Scientist: The target is an SDR family NAD(P)-dependent oxidoreductase from Actinomycetes, possibly just one domain of it.

Target sequence: MIETMTPTGAVALVTGANRGIGLQVARQLAERGMTVLLGARDPERGRAAADEVRATGADAHPVALDVTDPATVRRTPSWIEERFGRLDVLVNNAGLGEDLGHRPSTVDVDRVRAIFETNVLGVLTVTNAVLPLLSPAPEPSA

Starting minibinder: SSSRFELNIIVRDGDNLFPLRIVLDDADAIVDLTIEPDGNTLTVTVVTRDGQIIVTVPRKDDD

A model of the two together, with the target as the first chain:
Amino acid sequence: MIETMTPTGAVALVTGANRGIGLQVARQLAERGMTVLLGARDPERGRAAADEVRATGADAHPVALDVTDPATVRRTPSWIEERFGRLDVLVNNAGLGEDLGHRPSTVDVDRVRAIFETNVLGVLTVTNAVLPLLSPAPEPSA
Amino acid sequence: SSSRFELNIIVRDGDNLFPLRIVLDDADAIVDLTIEPDGNTLTVTVVTRDGQIIVTVPRKDDD
């Protein structure tokens, strides 16, 4: 089978993709032929992660994206549209993984707030921001 | 203990969106992740050291 050099594969955005589960997700999707956008709050770590995935020959690109920073979230859809023209998969992985097993008597309200802001509000914020790319508005005609 | 991670995946297939929630038990390593449209189904498979999670949804109710 010979693939043409012009077809673009599906485009996926993975949040929190500079390490851990997010990077593993990004790597696997990219190795399956998707163009993968690695969202990371730290641009240098995001670039390093994208370079690691590209070293396998995959099509991977870093994007500075902090799901708790509205400015980075707001600019991401335009960045995707301008460079790739589509978005087919969103993986919401950015989050503060926290085992609250020792939390009953020592839970810090600021830590709980940060977890909520990242894991709940961040997911909603990113999803709403890129939703138009995932599901283009229906045409006005019936 | 059971630490749980949640991957929230939204897959676009044509004009349809498929929101998938994949719950992982303390997954340190994903060995494989596939998103496969296959005929009338969309299957997302997450393979970890400890097992796999498969979510299959109909893509469209075709004739």

All structures and outcomes here are computed predictions, not measurements.

Does predicted binding rise after Phe5Gln and Asp62Asn in the binder?

Colleague: Yes, it rises, and this variant becomes the baseline. Position 5, in the binder's first strand, rests against target Ile21 as either phenylalanine or glutamine. Loop residue 62 makes no lasting contact either way, while binder Asp15 picks up target Pro136. This variant alone cannot tell us which mutation matters.

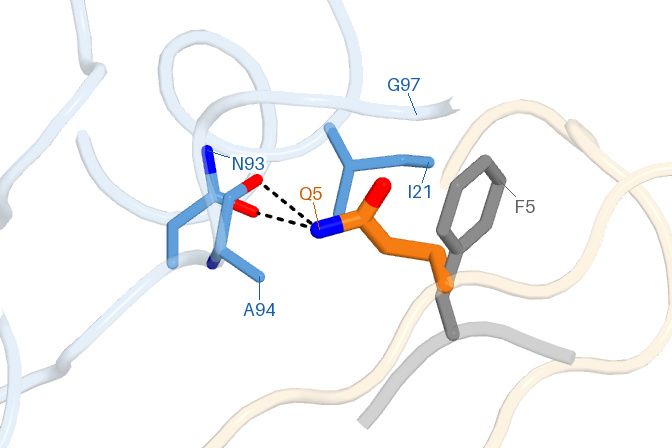
Phe5Gln near target Ile21, Asn93, Ala94 and Gly97, with the old side chain gray, the new one orange and target residues blue. Each close-up shows one of several predicted models, with close polar atoms joined by dashes; the discussion ignores those that don't recur across predictions.

Scientist: Do Asp13Trp and Asp28Thr together raise, lower or preserve predicted binding?

Colleague: They lower it, so both are dropped. Asp13, in the first strand, only grazes target Glu3, and loop residue Asp28 grazes target Ile21. The variant has no reliable placement on the target, and such faint contacts don't explain why.

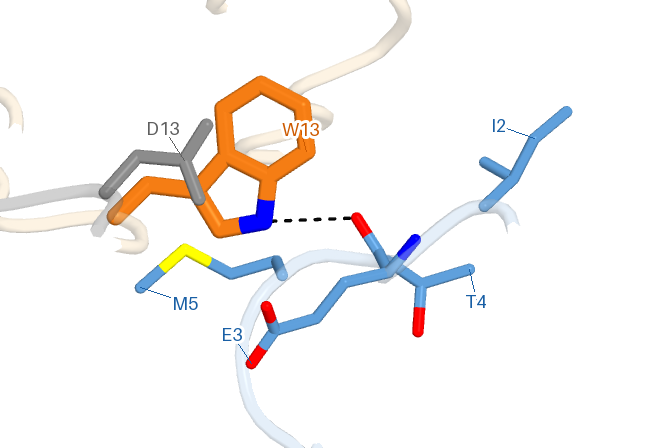
Asp13Trp beside target Ile2, Glu3, Thr4 and Met5.

Scientist: Is the reversal Gln5Phe predicted to strengthen or weaken binding?

Colleague: To weaken it, so Gln5 stays. The ring keeps target Ile21 and adds Asn93, but binder Leu7 loses target Ile21 and binder Val11 loses target Val89. The bulkier residue may disturb how the strand sits. With Asn62 unchanged, this comparison shows that the predictions favor glutamine in its own right.

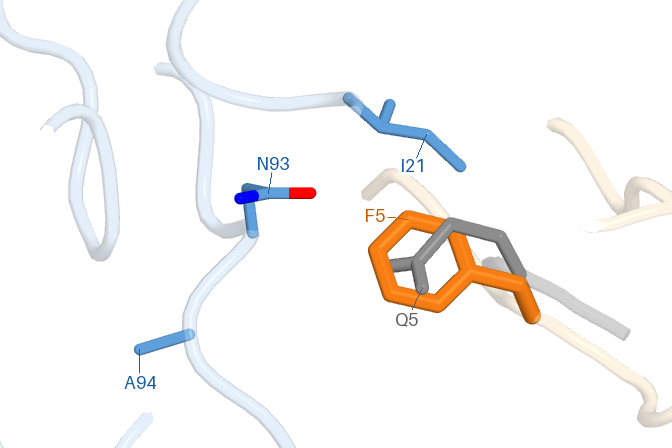
Gln5Phe near target Ile21, Asn93 and Ala94.

Scientist: If the binder carried Arg12Tyr, would its predicted binding get stronger?

Colleague: No, it would weaken, and Arg12 stays. This first-strand arginine forms a salt bridge with target Asp88, despite sitting near the target's positive Arg86. Tyrosine keeps the backbone hydrogen bond to Asp88 and the packing, even adding target Ser135, but cannot form the salt bridge. Arginine's charged, hydrogen-bonding tip probably matters more than extra surface.

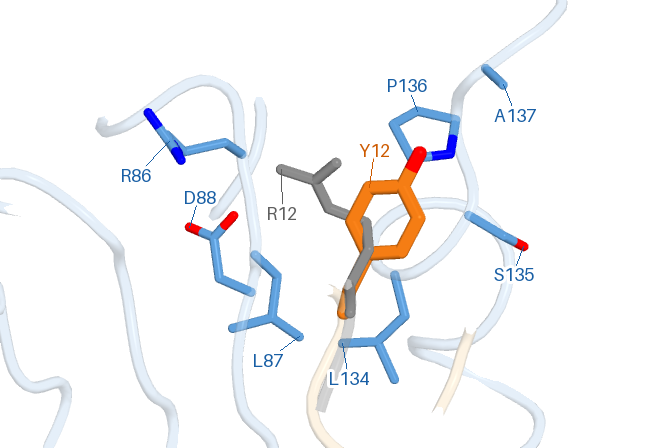
Arg12Tyr among target Arg86, Asp88, Leu134, Ser135 and Pro136.

Scientist: Does predicted binding survive Lys60Arg intact?

Colleague: Yes, and it improves, so Arg60 joins the baseline. Neither positive side chain at this loop position holds a contact with the target, and binder Asp15 loses target Pro136. The contacts leave the gain unexplained.

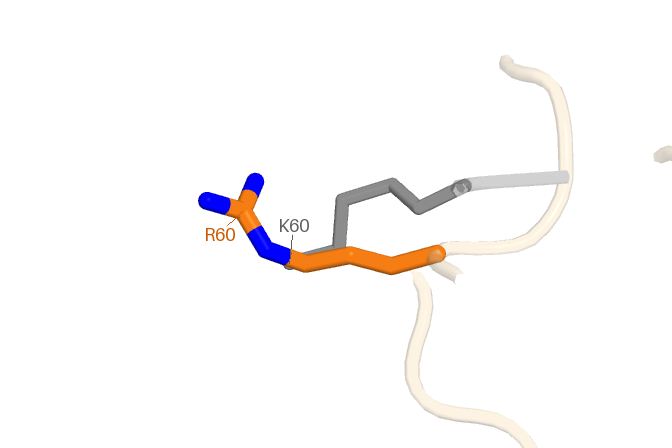
Lys60Arg, with no target residue close enough to be drawn.

Scientist: Does predicted binding rise after Leu7Met?

Colleague: No, it falls sharply, and we keep Leu7. From the first strand, leucine touches both Ile21 in a target helix and Asn93 in a target strand. With methionine, the complex has no dependable arrangement. Both are hydrophobic, so the site may need leucine's compact, branched shape.

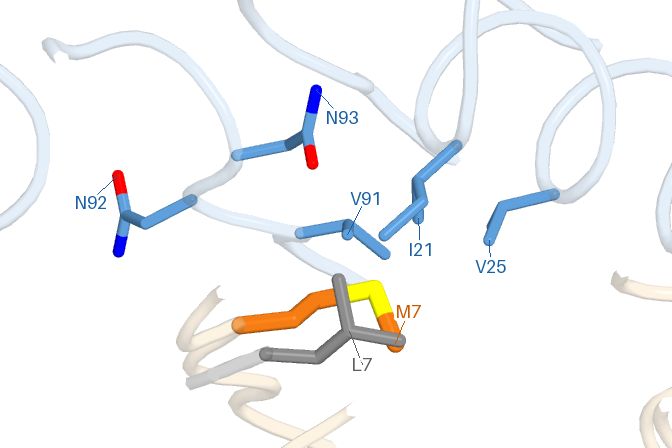
Leu7Met among target Ile21, Val25, Val91, Asn92 and Asn93.

Scientist: What does Gln5Phe combined with Pro37Leu do to predicted binding?

Colleague: It lowers it greatly, so neither is kept. Gln5 lies against target Ile21, and Pro37, in the third strand, just brushes target Met5. The variant's position on the target is uncertain. Phe5 was already unfavorable, and losing proline's rigidity may add to that, but its share isn't isolated.

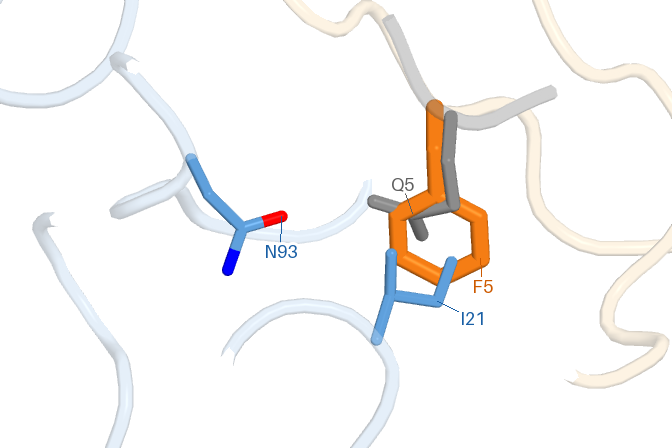
Gln5Phe beside target Ile21 and Asn93.

Scientist: Are Arg4Leu and Ile10Leu together predicted to strengthen or weaken binding?

Colleague: To strengthen it, and both enter the baseline. In the first strand, Arg4 had no stable contact, whereas Leu4 lightly touches target Gly97. Leu10 retains the backbone hydrogen bond to target Leu90 and the contact with Leu134, and now packs against Leu90 too. Binder Ile30 gains target Ile21, while binder Leu17 loses target Leu134. Leucine may fit that hydrophobic patch better than isoleucine, though either mutation could be responsible.

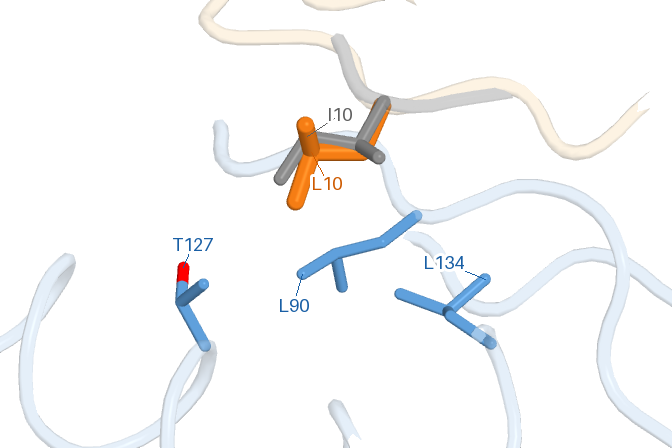
Ile10Leu near target Leu90, Thr127 and Leu134.

Scientist: With Thr34Ala, would binding be expected to get stronger?

Colleague: No, it would be much weaker, so Thr34 remains. Both residues touch target Arg32, so the contacts don't account for the drop. Threonine's branched side chain favors strands more than alanine's does, and may help hold the binder's third strand in shape.

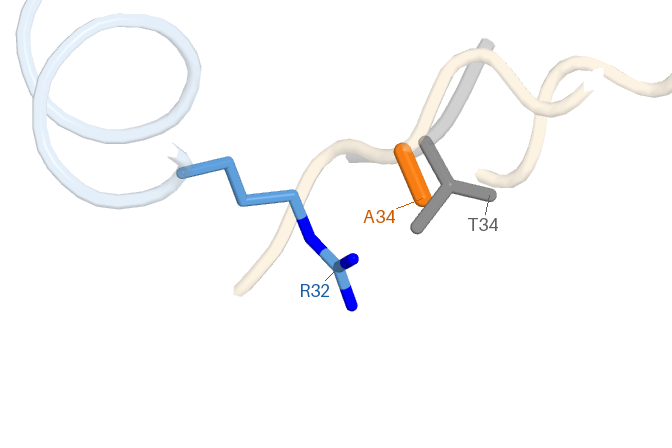
Thr34Ala next to target Arg32.

Scientist: Does predicted binding survive Asn8Ser with Ile9His?

Colleague: No, it weakens severely, and both are discarded. In the baseline's first strand, Asn8 forms a backbone hydrogen bond with target Asn92, and Ile9 sits against target Val91. The variant cannot be placed with confidence. Serine could in principle keep a backbone bond, which makes polar histidine against valine the likelier problem, but the two aren't separated.

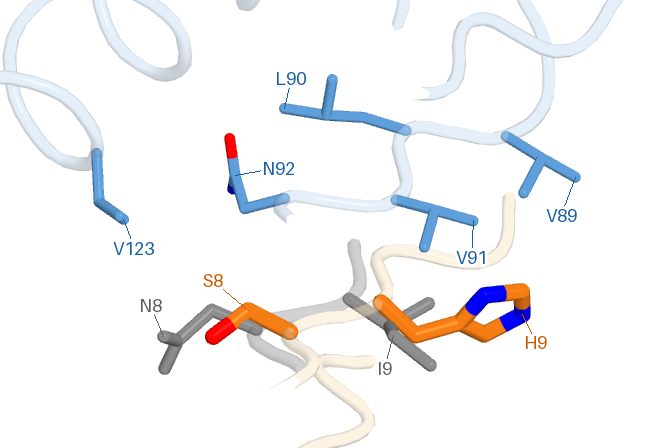
Asn8Ser and Ile9His near target Val89, Leu90, Val91, Asn92 and Val123.

Scientist: Does predicted binding go up after Ser3Arg?

Colleague: No, it stays about flat, and the baseline keeps Ser3. At this end of the first strand, serine touches target Gly97, while arginine reaches Glu98 instead. The opposite charges form no salt bridge, so this looks like an even trade at the interface's edge.

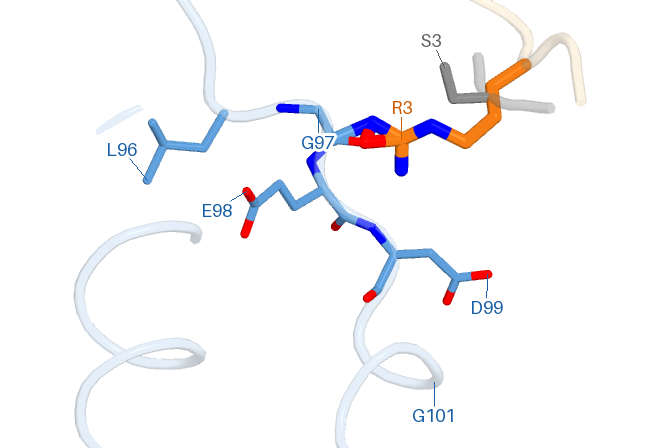
Ser3Arg near target Leu96, Gly97, Glu98 and Asp99.

Scientist: Do Leu7Glu and Asp32Glu raise, lower or preserve predicted binding?

Colleague: They lower it steeply, so neither carries forward. Leu7 now nestles among target Ile21, Val25, Val91 and Asn93, and binder Asp32, in the third strand, forms a salt bridge with target Arg32. No trustworthy pose emerges for the variant. Glu32 preserves its charge, so I suspect the new charge in Leu7's mostly hydrophobic pocket, though both changed together.

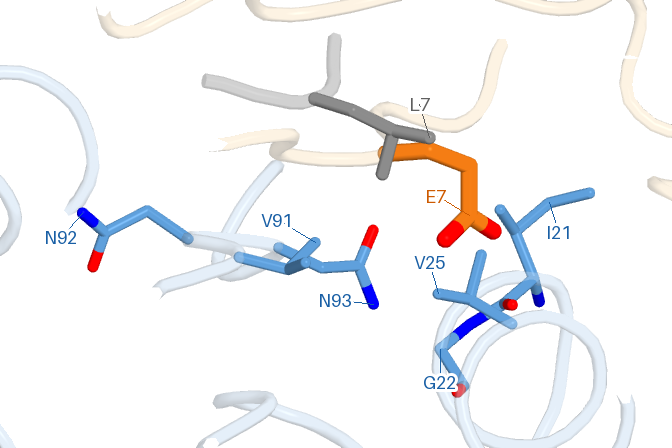
Leu7Glu, with the variant laid onto the baseline's pose, near target Ile21, Val25, Val91 and Asn93.

Scientist: Is Ile30Ser predicted to strengthen or weaken binding?

Colleague: To weaken it considerably, so Ile30 stays. This loop residue lies against Ile21 and Gln24 on the target helix, and its backbone hydrogen-bonds to Gln24. The serine variant has no convincing docked position. A small polar side chain probably cannot supply the hydrophobic packing that anchors the loop.

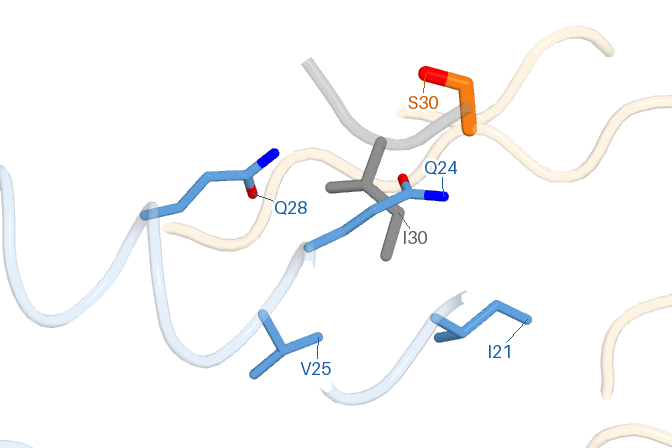
Ile30Ser beside target Ile21, Gln24, Val25 and Gln28.

Scientist: If the binder carried Gln5Tyr, would predicted binding get stronger?

Colleague: No, it would weaken greatly, and Gln5 is retained. Glutamine leans on target Ile21, whereas tyrosine leaves the binder's placement unresolved. Together with the phenylalanine results, this suggests the spot suits a slim, flexible, polar side chain better than an aromatic ring.

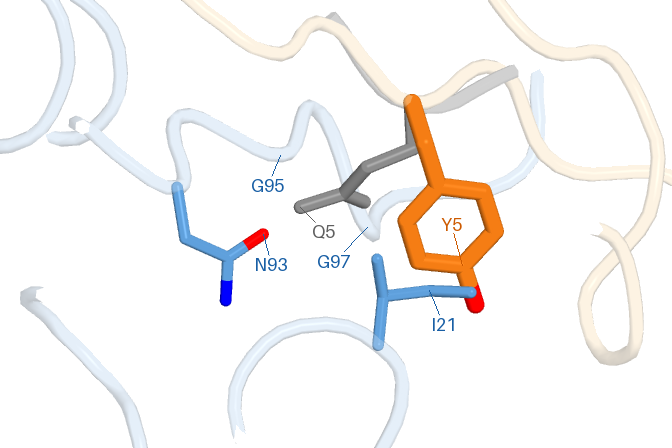
Gln5Tyr near target Ile21, Asn93, Gly95 and Gly97.

Scientist: Does predicted binding come through Leu7Asp intact?

Colleague: No, it drops heavily, so we stay with Leu7. Leucine's packing against target Ile21, Val25, Val91 and Asn93 gives way to a complex with no credible pose. Here an acid at position 7 is enough on its own, probably because burying a charge is costly. Since methionine also fared badly, shape seems to matter alongside hydrophobicity.

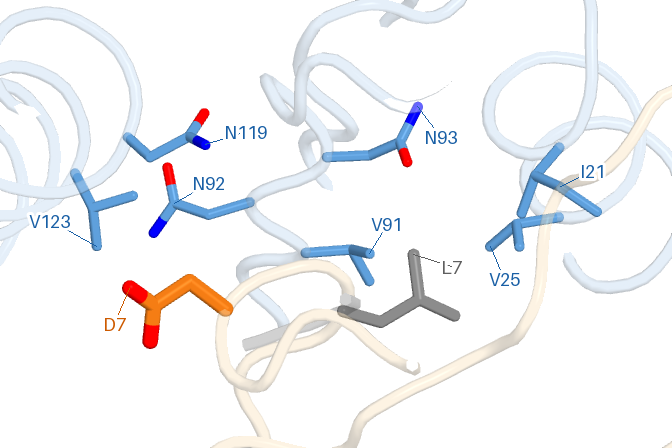
Leu7Asp, with the variant laid onto the baseline's pose, near target Ile21, Val25, Val91 and Asn93.

Scientist: Does predicted binding rise after Ala29Ile?

Colleague: Yes, it rises, and Ile29 joins the baseline. Like alanine, isoleucine only skims target Gln24, but neighboring binder Asp28 gains a backbone hydrogen bond to that glutamine. The benefit may be indirect, with the branched side chain settling the loop against the helix.

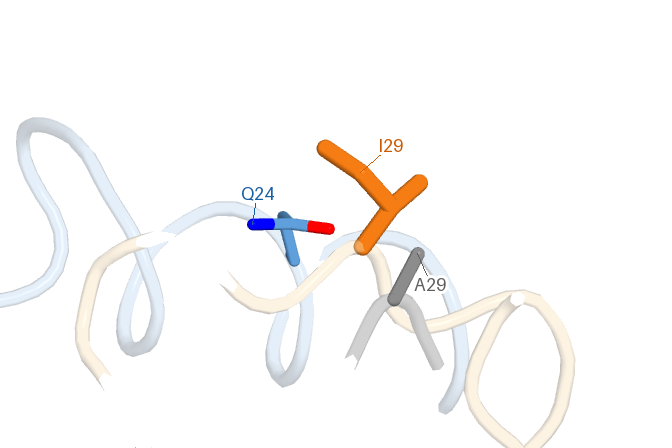
Ala29Ile next to target Gln24.

Scientist: Does Arg12Leu raise, lower or preserve predicted binding?

Colleague: It lowers it substantially, so Arg12 is kept. In this baseline, arginine packs against target Asp88 and Leu134 and hydrogen-bonds to Leu134's backbone. Leucine keeps the backbone bond to Asp88 and touches Leu134 and Pro136, but loses the Asp88 packing and the bond to Leu134, and the binder shifts. As with tyrosine, removing the positive charge near target Arg86 apparently doesn't compensate for losing arginine's polar interactions.

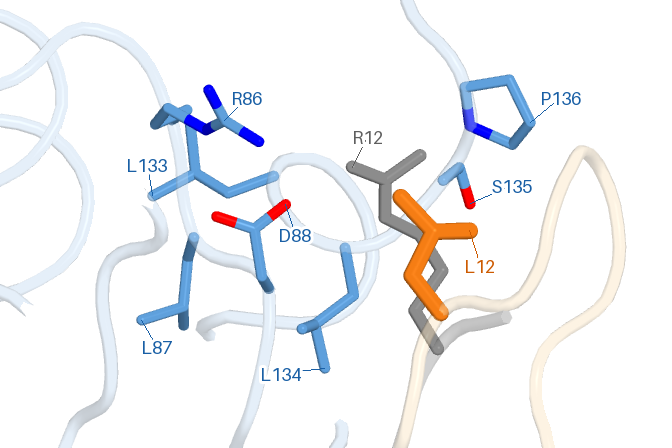
Arg12Leu among target Arg86, Asp88, Leu134 and Pro136.

Scientist: Are Glu6Gln and Ile9Asp predicted to strengthen or weaken binding?

Colleague: To weaken it drastically, so both are left out. In the first strand, Glu6 makes a backbone hydrogen bond with target Ala94 and touches Leu96, while Ile9 contacts target Val91. The variant finds no reliable pose. Both variants with a polar residue at position 9 fare badly, suggesting it needs a hydrophobic one, although neither isolates it.

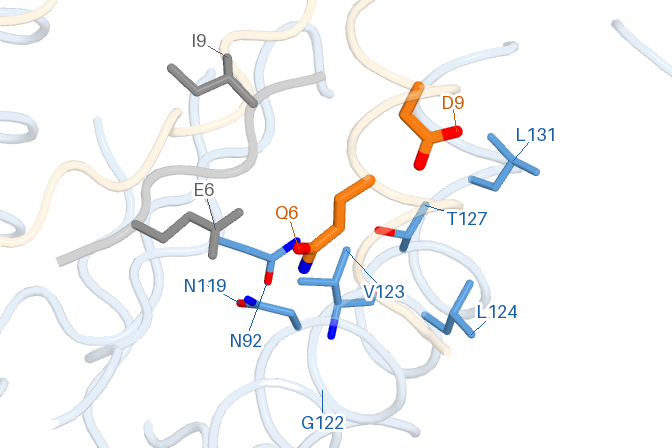
Glu6Gln and Ile9Asp, with the variant laid onto the baseline's pose, near target Asn92, Asn119, Val123 and Thr127.

Scientist: Which design comes out best overall?

Colleague: The one carrying Arg4Leu, Phe5Gln, Ile10Leu, Ala29Ile, Lys60Arg and Asp62Asn. It is predicted to bind far better than the starting design, with a confidently modelled interface.

Final sequence: SSSLQELNILVRDGDNLFPLRIVLDDADIIVDLTIEPDGNTLTVTVVTRDGQIIVTVPRRDND

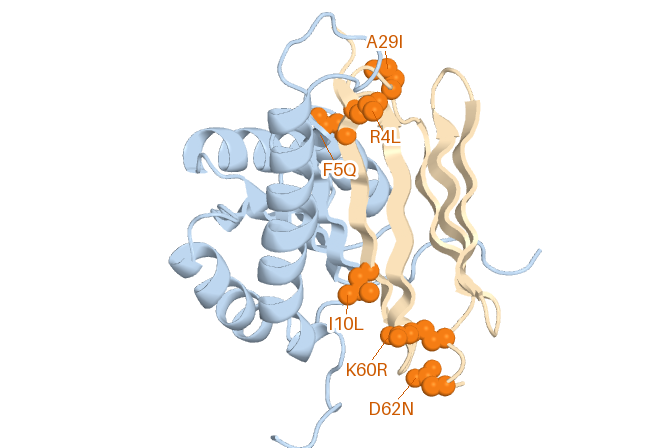
The whole final complex, with the target pale blue, the binder pale orange and side chains that differ from the start as orange spheres.

Scientist: What does this target want from a binder?

Colleague: The predictions favor a strand running alongside the target's own, with the backbones of binder residues 4, 6, 8, 10 and 12 bonding to target Leu96, Ala94, Asn92, Leu90 and Asp88, respectively. That strand carries hydrophobic side chains: Leu7 between the target's helix and strand, Ile9 on target Val91, Leu10 on target Leu90 and Leu134, and Val11 on target Val89. Polar residues flank them, with Gln5 bonding to the backbone of target Gly95, and Arg12 reaching target Asp88 and Leu134.

Against the helix, the predictions favor hydrophobic Ile30 on target Ile21 and Gln24, with Ile29 beside it, and Asp32 and Thr34 meeting target Arg32. They disfavor aromatic rings at binder position 5, acids or methionine at 7, tyrosine or leucine at 12, serine at 30, alanine at 34 and, less certainly, polar residues at 9.